The target is the C-terminal domain of a DNA polymerase III beta sliding clamp from an Acidimicrobiia bacterium.

Target sequence: MEFDKDRLLEAVGRAAVVADEHVPVRLQITGDGVEMSVSRSDLGEEVEPLDGAVSGELDELKIAFNVRYLQDGINAVPGPRIRMEVKDSNRPSIIRADGSDSFRYLLMPVRV

Starting binder, a 76-residue minibinder: HLYPDGAEPDYDEDGFLSPDLTKELHRAARKGRRALIRFLKRNAHRFSEMMLRDILEAMGYEDALEEVLRAYRRQQ

The predicted pose of the binder on its target:
Amino acid sequence: MEFDKDRLLEAVGRAAVVADEHVPVRLQITGDGVEMSVSRSDLGEEVEPLDGAVSGELDELKIAFNVRYLQDGINAVPGPRIRMEVKDSNRPSIIRADGSDSFRYLLMPVRV
Amino acid sequence: HLYPDGAEPDYDEDGFLSPDLTKELHRAARKGRRALIRFLKRNAHRFSEMMLRDILEAMGYEDALEEVLRAYRRQQ
């Protein structure tokens, strides 16, 4: 998945305002795009499409992250574009700078 | 609030790491290659072999895999 860093930070920042500190941010990833959601039992669910490009063979993947770890990873990326490499809902993910091998941020998923 | 499930052996029934192990792992990885490899070796018993392999492959540290798996086997 590939994103503009500033746009992604803005979207995750909006999700972080809605999420309690312990509520995960969820991504639904298809070949058509990425949809981000955050859900609280007392507030319902807020859903937002992300402006990103999906690559690779993927029917559908649902994955969740701690919002603070996600923000920290995005903020740490040098440059204006982010590559996120996801494999499976319970396996390690990587945040990278697009077009560079020199930066990798390990991001472990959480239970949805 | 999310509660840790399967706190021993640090996994839940769906294969997610506990929040505590996740926090420790992220902290080690942020310090760099050497710190992450040391953390994985010292804490190998808290991971499955597959997870150790997945972490090292994700970070591009495949050349350290054998050394980490030796530590894993010693802790079995």
């Amino acid at each position: 998945m590939e994103f503009d860093k500033d746009r992604l930070l803005e979207a995750v920042g909006r999700a972080a305002v809605v999420a309690d500190e312990h509520v995960p941010v969820r991504l639904q990833i298809t070949g058509d795009g990425v949809e981000m959601s955050v859900s609280r039992s007392d507030l319902g669910e807020e859903v937002e499409p992300l402006d990103g490009a999906v690559s690779g063979e993927l029917d559908e993947l649902k994955i969740a992250f701690n919002v603070r770890y996600l923000q920290d990873g995005i903020n740490a990326v040098p440059g204006p574009r982010i590559r996120m490499e996801v494999k499976d809902s319970n396996r390690p993910s990587i945040i990278r700078a697009d077009g560079s091998d020199s930066f990798r941020y390990l991001l472990m998923p959480v239970r949805v | 609030h999310l509660y840790p499930d399967g706190a021993e052996p640090d996994y839940d029934e769906d294969g997610f790491l506990s929040p505590d192990l996740t926090k420790e792992l992220h902290r080690a990885a942020r310090k760099g290659r050497r710190a992450l490899i040391r953390f994985l070796k010292r804490n190998a018993h808290r991971f499955s072999e597959m997870m150790l392999r997945d972490i090292l492959e994700a970070m591009g540290y495949e050349d350290a895999l054998e050394e980490v798996l030796r530590a894993y086997r010693r802790q079995q």

Everything below, structures and binding outcomes alike, is computed: the outcomes are predictions drawn from a model's own score of the interface, and nothing here has been measured.

**Variant 1: His26→Phe**

The starting design serves as the first parent sequence, the name used throughout for the best design so far. This swap changes His26, in the binder's first helix. The histidine rests against the target's Tyr69 and Met108, and its side chain hydrogen-bonds to the backbone of Leu106 and Met108.

Of the two, the parent sequence and the His26→Phe variant, neither is predicted to be the clearly better binder, so the parent sequence stays. Phe26 now sits against the target's Tyr105. Elsewhere, the binder's Arg30 loses its salt bridge with Asp72, and Met51 loses Pro92 and Met108. Phenylalanine cannot replace the histidine's hydrogen bonds, but its aromatic surface may make up for them.

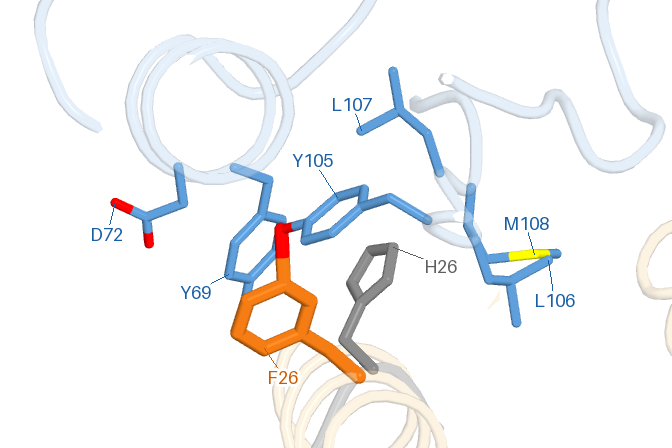
Close-up of His26→Phe, with the old side chain in gray, the new one in orange and target residues including Tyr69, Tyr105 and Met108 in blue. Only one of the repeated predictions is pictured each time, with dashes for its possible hydrogen bonds; the text follows the consensus of the predictions, so the two can differ.

**Variant 2: Glu13→Val**

Glu13 lies in the binder's N-terminal loop, between two aspartates that both pair with the target's Arg111. Glu13 itself has no lasting contact with the target.

The swap's effect on the binder's hold is predicted to be a tighter grip, and Val13 is carried into the parent sequence. Yet valine touches nothing on the target either, and the one recorded change is a loss, Met51 from Met108. The contacts do not explain this gain.

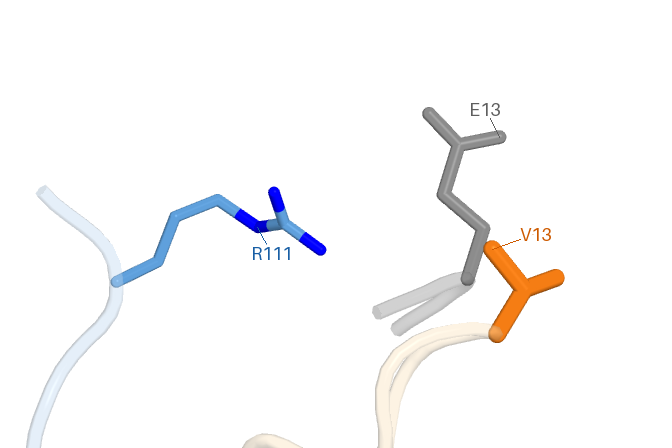
Close-up of Glu13→Val, with the target's Arg111 drawn.

**Variant 3: Arg30→Tyr**

Arg30 sits in helix 1, where it forms a salt bridge with the target's Asp72 and lies against Tyr105. The swap trades a long, charged side chain for an aromatic one.

The binder bearing Arg30→Tyr is predicted to engage the target more tightly than the parent sequence does, and it becomes the new parent. Tyr30 lies against both Phe103 and Tyr105. Around it, His26 gains Leu107 but loses its hydrogen bond to the backbone of Leu106, Met51 regains Met108, Glu57 forms a salt bridge with Lys87, and Ala58 leaves Ile94. A likely reason for the gain is that an aromatic ring suits this aromatic patch better than a charge does.

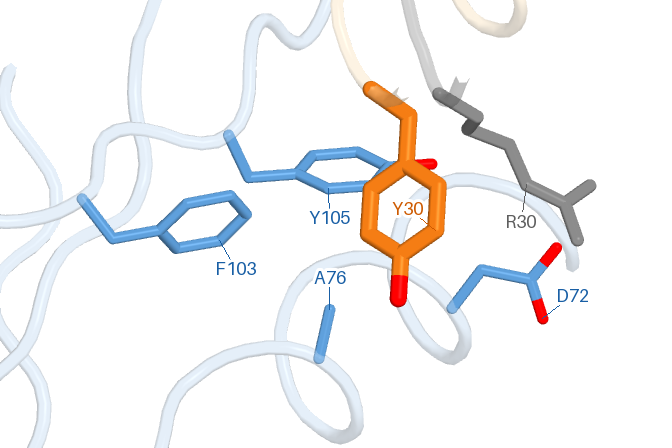
Close-up of Arg30→Tyr, with the target's Asp72, Ala76, Phe103 and Tyr105 drawn.

**Variant 4: Glu57→Val**

Glu57, in helix 3, holds the salt bridge to the target's Lys87 that appeared in the previous variant. Valine is shorter and uncharged.

Binding with Glu57→Val is predicted to worsen greatly, and the parent sequence is kept. Val57 only grazes Arg104. His26 regains its hydrogen bond to the backbone of Leu106 and Ala58 returns to Ile94, but His26 loses Leu107 and Tyr30 loses Phe103. The probable cost is the lost charge pairing with Lys87.

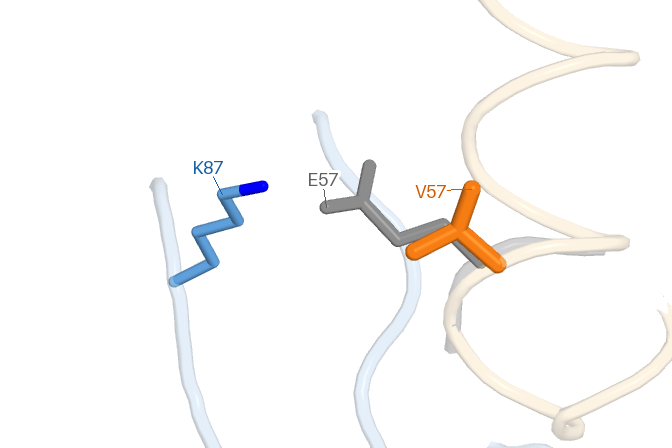
Close-up of Glu57→Val, with the target's Lys87 drawn.

**Variant 5: Tyr72→His**

Tyr72 belongs to the binder's fourth helix, away from the interface, and has no lasting contact with the target.

Judged against the parent sequence, Tyr72→His confers diminished predicted binding, so it is not carried forward. His72 makes no target contact either, and no other contact changes. The interface offers no explanation; an effect within the binder's own fold is possible, but the contacts cannot show it.

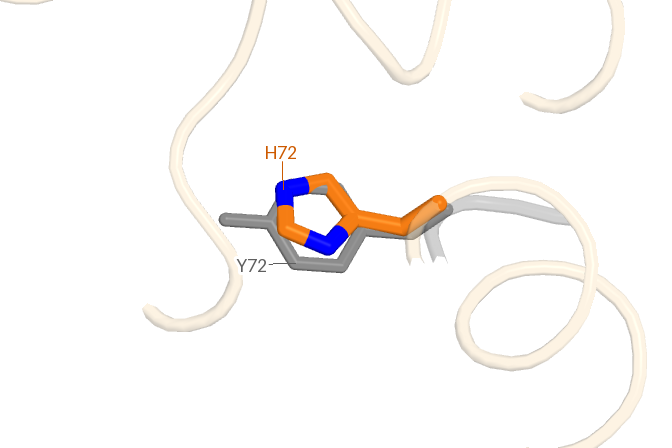
Close-up of Tyr72→His, with no target residue near enough to be drawn.

**Variant 6: Thr22→Val**

Thr22, in helix 1, rests against the target's Tyr69. Valine is close to threonine in size but lacks its hydroxyl group.

The predicted change in binding for Thr22→Val is essentially none, and the parent sequence stays. Val22 keeps Tyr69 and adds contact with Met108. Since both side chains are small and can lie against Tyr69, the position seems tolerant of this exchange.

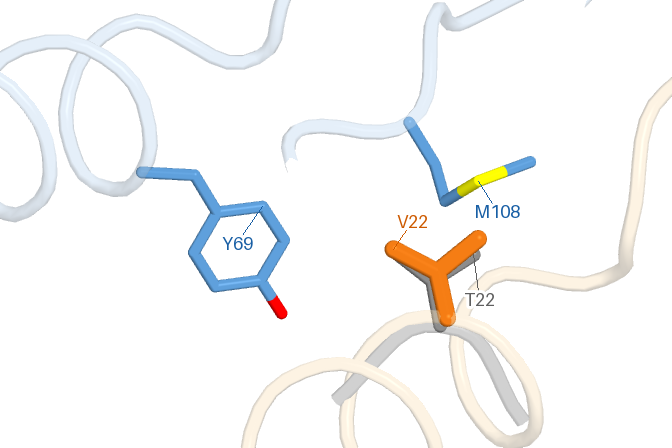
Close-up of Thr22→Val, with the target's Tyr69 and Met108 drawn.

**Variant 7: Leu2→Pro, Pro9→Lys and Phe16→Leu**

Three loop swaps come together. Leu2 and Pro9 touch nothing on the target. Phe16 spreads over Ser89, Asn90, Pro109, Val110 and Arg111.

Of the two designs, neither is predicted to bind clearly better, and the parent sequence remains. Leu16 keeps Asn90, Pro109 and Arg111 but gives up Ser89 and Val110, while the binder's Asp14 no longer lies against Arg111. Pro2 and Lys9 stay clear of the target. Leucine is smaller but still hydrophobic, which may be enough here, though the other two swaps could be hiding a cost or a benefit.

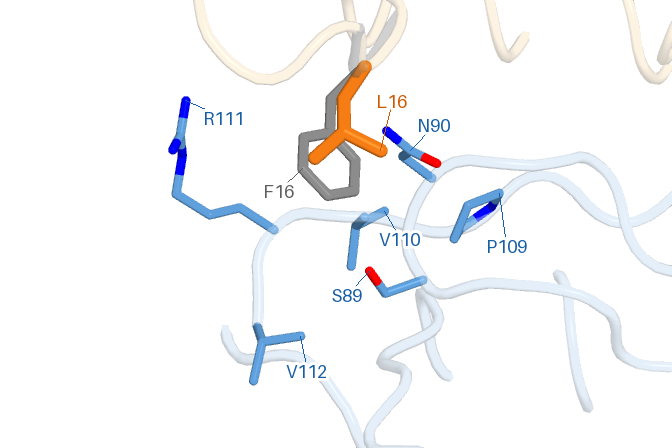
Close-up of Phe16→Leu, with target residues including Ser89, Asn90, Pro109, Val110 and Arg111 drawn.

**Variant 8: His26→Phe, Asp54→Glu and Met59→Phe**

His26 now touches Tyr69, Leu107 and Met108 and hydrogen-bonds to the backbone of Met108. In helix 3, Asp54 forms a salt bridge with Arg91 and lies against Arg91 and Pro92, while Met59 covers Arg104 and Leu106.

The effect of this trio on the binder's hold is predicted to be a much looser grip, and the parent sequence is kept. The model cannot place this variant on the target with confidence, so there are no new contacts to interpret. Nor can the loss be assigned to any one swap.

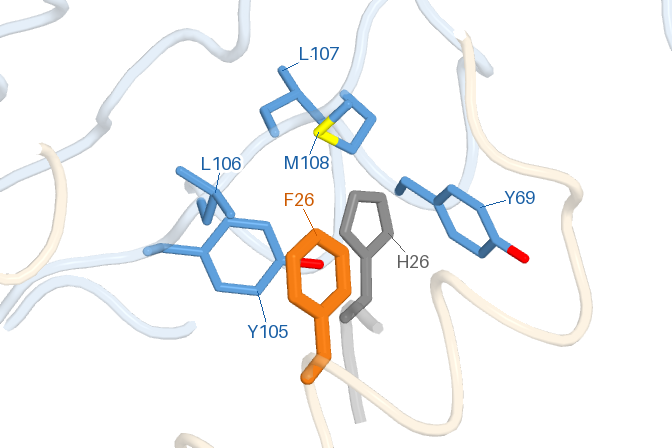
Close-up of His26→Phe, with target residues including Tyr69, Tyr105, Leu107 and Met108 drawn.

**Variant 9: Pro19→Met, His26→Trp and Met59→Gln**

Pro19, at helix 1, makes only slight contact with the target's Tyr69. His26 and Met59 hold the contacts just described.

The binder bearing these three swaps is predicted to engage the target far less tightly than the parent sequence does, so none is kept. Met19 still only brushes Tyr69. Trp26 touches Tyr69, Tyr105 and Leu107 but loses Met108 and the backbone hydrogen bond. Gln59 makes only light contact with Ile94, Arg104 and Leu106. Ala58 gains Ile94, while Tyr30 loses Phe103 and Met51 loses both Pro92 and Met108. A polar glutamine may suit this greasy spot poorly, but the three effects cannot be separated.

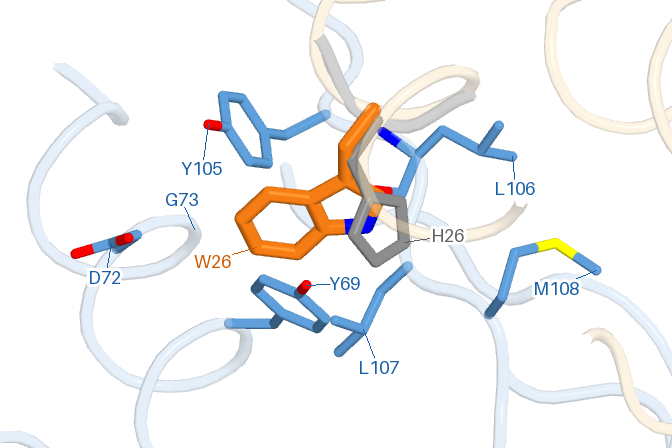
Close-up of His26→Trp, with target residues including Tyr69, Tyr105, Leu107 and Met108 drawn.

**Variant 10: Leu25→Phe**

Leu25, in helix 1, sits against the target's Leu106 and Met108. Phenylalanine is also hydrophobic, but bulkier.

Binding with Leu25→Phe is predicted to worsen greatly, and the parent sequence stays. Phe25 touches the same two residues, yet its neighbors shift: Ala29 loses Leu106, Tyr30 loses Phe103 and Met51 loses Pro92. His26 gains Tyr105, Ile55 gains Leu106 and Ala58 gains Ile94, without rescuing the prediction. The larger ring probably crowds a closely fitted spot.

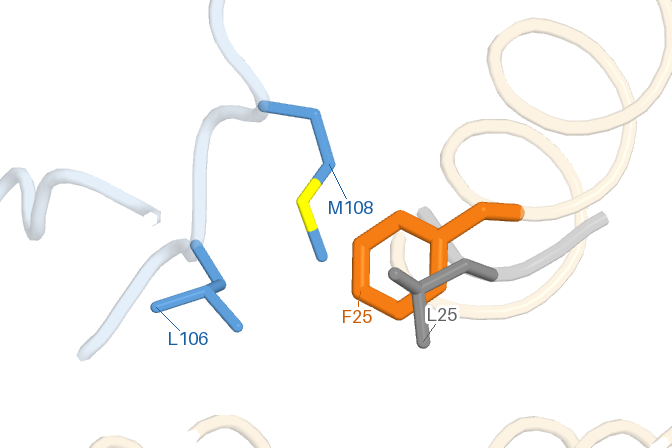
Close-up of Leu25→Phe, with the target's Leu106 and Met108 drawn.

**Variant 11: Phe16→Glu, Leu17→Phe and Met59→Ser**

Phe16 covers the loop from Ser89 to Asn90 and the stretch from Pro109 to Arg111. Next to it, Leu17 rests on Met108, and Met59 lies against Arg104 and Leu106.

Judged against the parent sequence, this trio confers greatly diminished predicted binding and is set aside. Again the model finds no placement it trusts, so the new contacts are unknown. Two of the swaps replace hydrophobic side chains with polar or charged ones, a plausible contributor, but no single swap can be blamed.

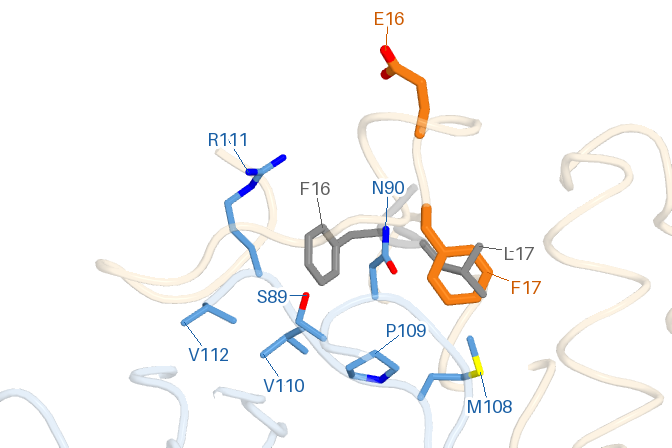
Close-up of Phe16→Glu and Leu17→Phe, with the variant laid onto the earlier design's pose and target residues including Asn90, Met108 and Arg111 drawn.

**Variant 12: Tyr30→Gln**

This swap returns to position 30, where Tyr30 lies against the target's Phe103 and Tyr105. Glutamine is polar and has no ring.

The predicted change in binding for Tyr30→Gln is a decrease, and tyrosine stays in the parent sequence. Gln30 still touches Tyr105 and hydrogen-bonds to it, but loses Phe103. The backbone of Met59 also gains a hydrogen bond to Arg104. The added hydrogen bonds seem not to repay the lost aromatic contact.

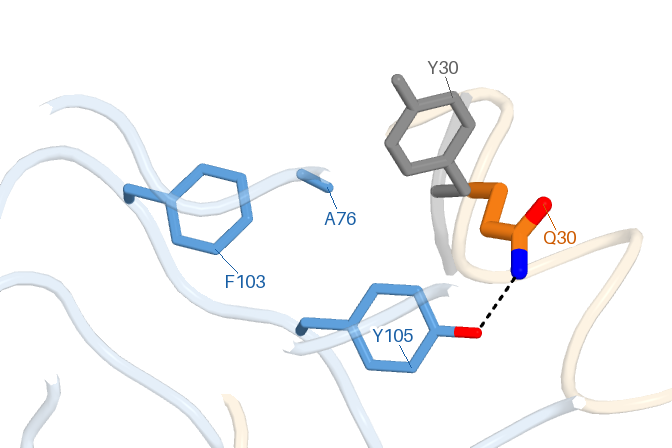
Close-up of Tyr30→Gln, with the target's Ala76, Phe103 and Tyr105 drawn.

**Variant 13: Asp12→Ile**

Asp12, in the N-terminal loop, forms a salt bridge with the target's Arg111. Isoleucine is hydrophobic and carries no charge.

Of the two, the parent sequence is predicted to be the better binder by a wide margin, and it stays. Ile12 has no lasting contact with the target. Nearby, Asp14 loses its backbone hydrogen bond to Asn90 and its packing against Arg111, and Tyr30 loses Phe103. The simplest inference is that Arg111 needs the negative charge at position 12.

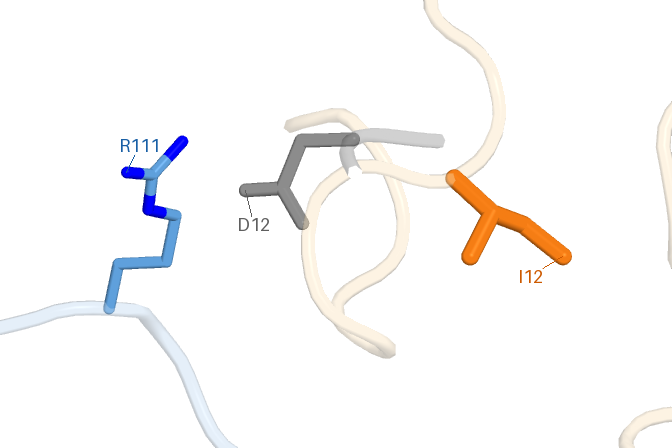
Close-up of Asp12→Ile, with the target's Arg111 drawn.

**Variant 14: Met51→Gly**

Met51, in helix 3, lies against the target's Pro92 and Met108. Glycine has no side chain to put in its place.

The effect on the binder's hold is predicted to be a much looser grip, so methionine is kept. Gly51 touches nothing on the target, and Glu57 loses its salt bridge with Lys87. The swap probably leaves a gap where hydrophobic contact used to be.

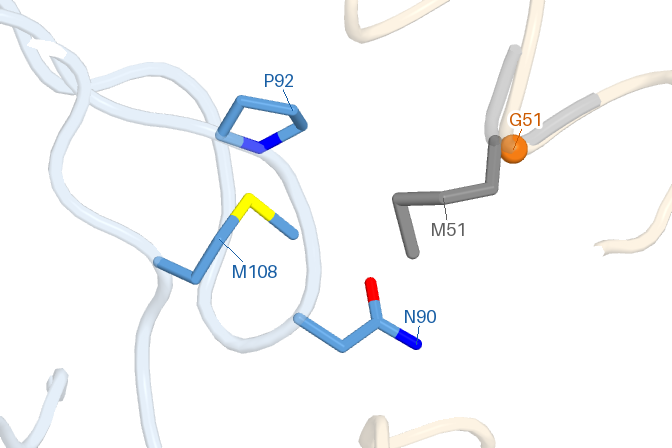
Close-up of Met51→Gly, with the target's Asn90, Pro92 and Met108 drawn.

**Variant 15: Ile55→Trp**

Ile55, also in helix 3, makes only light contact with the target's Pro92, Leu106 and Met108. Tryptophan is much larger.

The binder bearing Ile55→Trp is predicted to engage the target less tightly than the parent sequence does, and the swap is dropped. Trp55 rests firmly on Pro92 and Met108. However, Leu25 and Ala29 both lose Leu106, and Tyr30 exchanges Phe103 for Asp72 and Ala76, while His26 gains Tyr105. The added bulk likely wins its own contacts at its neighbors' expense.

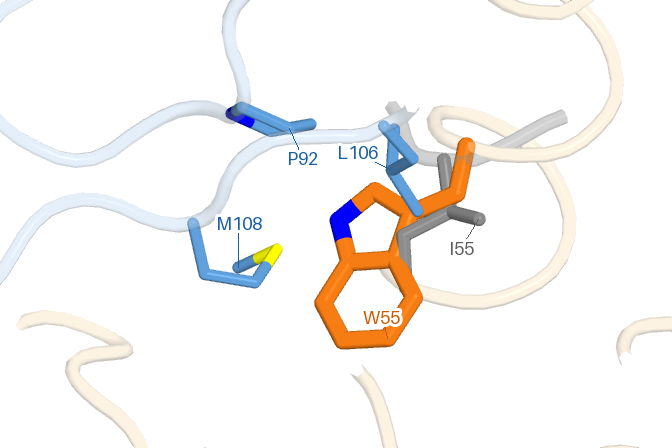
Close-up of Ile55→Trp, with the target's Pro92, Leu106 and Met108 drawn.

**Variant 16: His1→Ser, Pro19→Asp and Asp54→Glu**

His1 touches nothing on the target, and Pro19 only brushes Tyr69. Asp54 pairs with Arg91 and lies against Arg91 and Pro92. Glutamate keeps that negative charge on a longer side chain.

Binding with these three swaps is predicted to improve, and all three are carried forward. Glu54 keeps its earlier contacts and adds a salt bridge with Lys87. Ser1 stays free, Asp19 still makes only slight contact with Tyr69, and Tyr30 gains Ala76. Glu54's extra charge pairing is a plausible source of the gain, but the other two swaps may contribute.

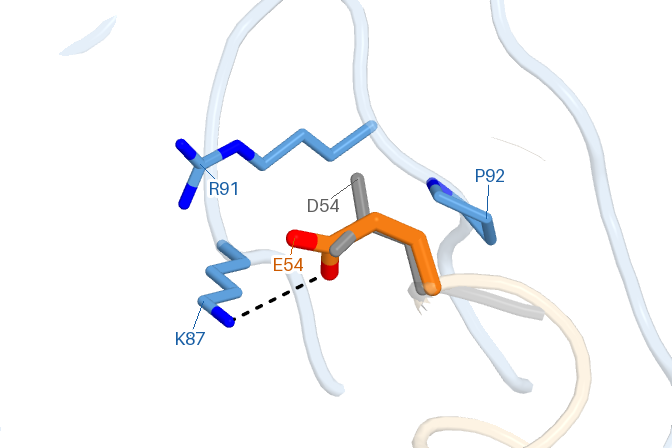
Close-up of Asp54→Glu, with the target's Lys87, Arg91 and Pro92 drawn.

This last variant is the best design overall, and it is predicted to bind far better than the starting design. It differs from the start by His1→Ser, Glu13→Val, Pro19→Asp, Arg30→Tyr and Asp54→Glu.

Final binder: SLYPDGAEPDYDVDGFLSDDLTKELHRAAYKGRRALIRFLKRNAHRFSEMMLREILEAMGYEDALEEVLRAYRRQQ

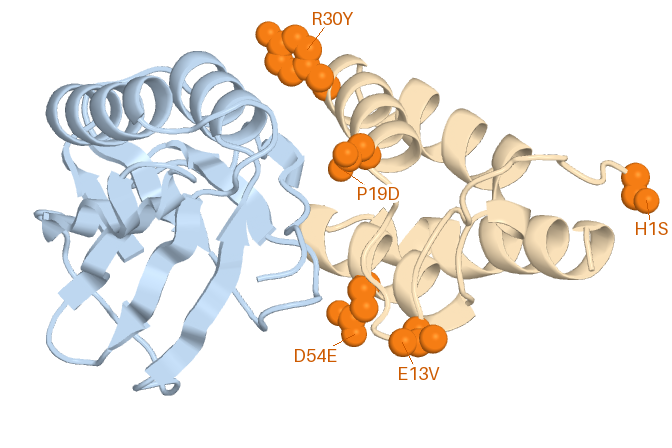
The whole final complex, with the target in pale blue, the binder in pale orange and the side chains that differ from the start as orange spheres.

**What this target wants from a binder**

The predictions favor a hydrophobic center with negative charge around it. At the center, the target's Leu106 and Met108 favor a leucine at binder position 25 and a methionine at 51: phenylalanine at 25 and glycine at 51 both cost a great deal. Position 55 favors isoleucine over tryptophan, so extra bulk here is best avoided. Position 30 favors tyrosine, which meets Phe103 and Tyr105, over either arginine or glutamine.

Around this center, the target's basic residues call for acids. Asp12 serves Arg111, and Glu57 can serve Lys87; replacing either with a hydrophobic residue is predicted to be very costly. Glutamate at 54 reaches both Lys87 and Arg91, though its benefit was seen only alongside other swaps.

Other positions are less certain. Position 22 accepts threonine or valine. Position 16 appears to tolerate leucine in place of phenylalanine, while glutamate there appears only in a failing trio. Met59 was changed only within groups, all predicted to be far worse, so keeping it is prudent rather than proven. At position 26, phenylalanine alone made little difference in the starting design, and the larger losses came in groups. Finally, positions 13 and 72 matter to the prediction without touching the target, a reminder that contacts alone do not tell the whole story.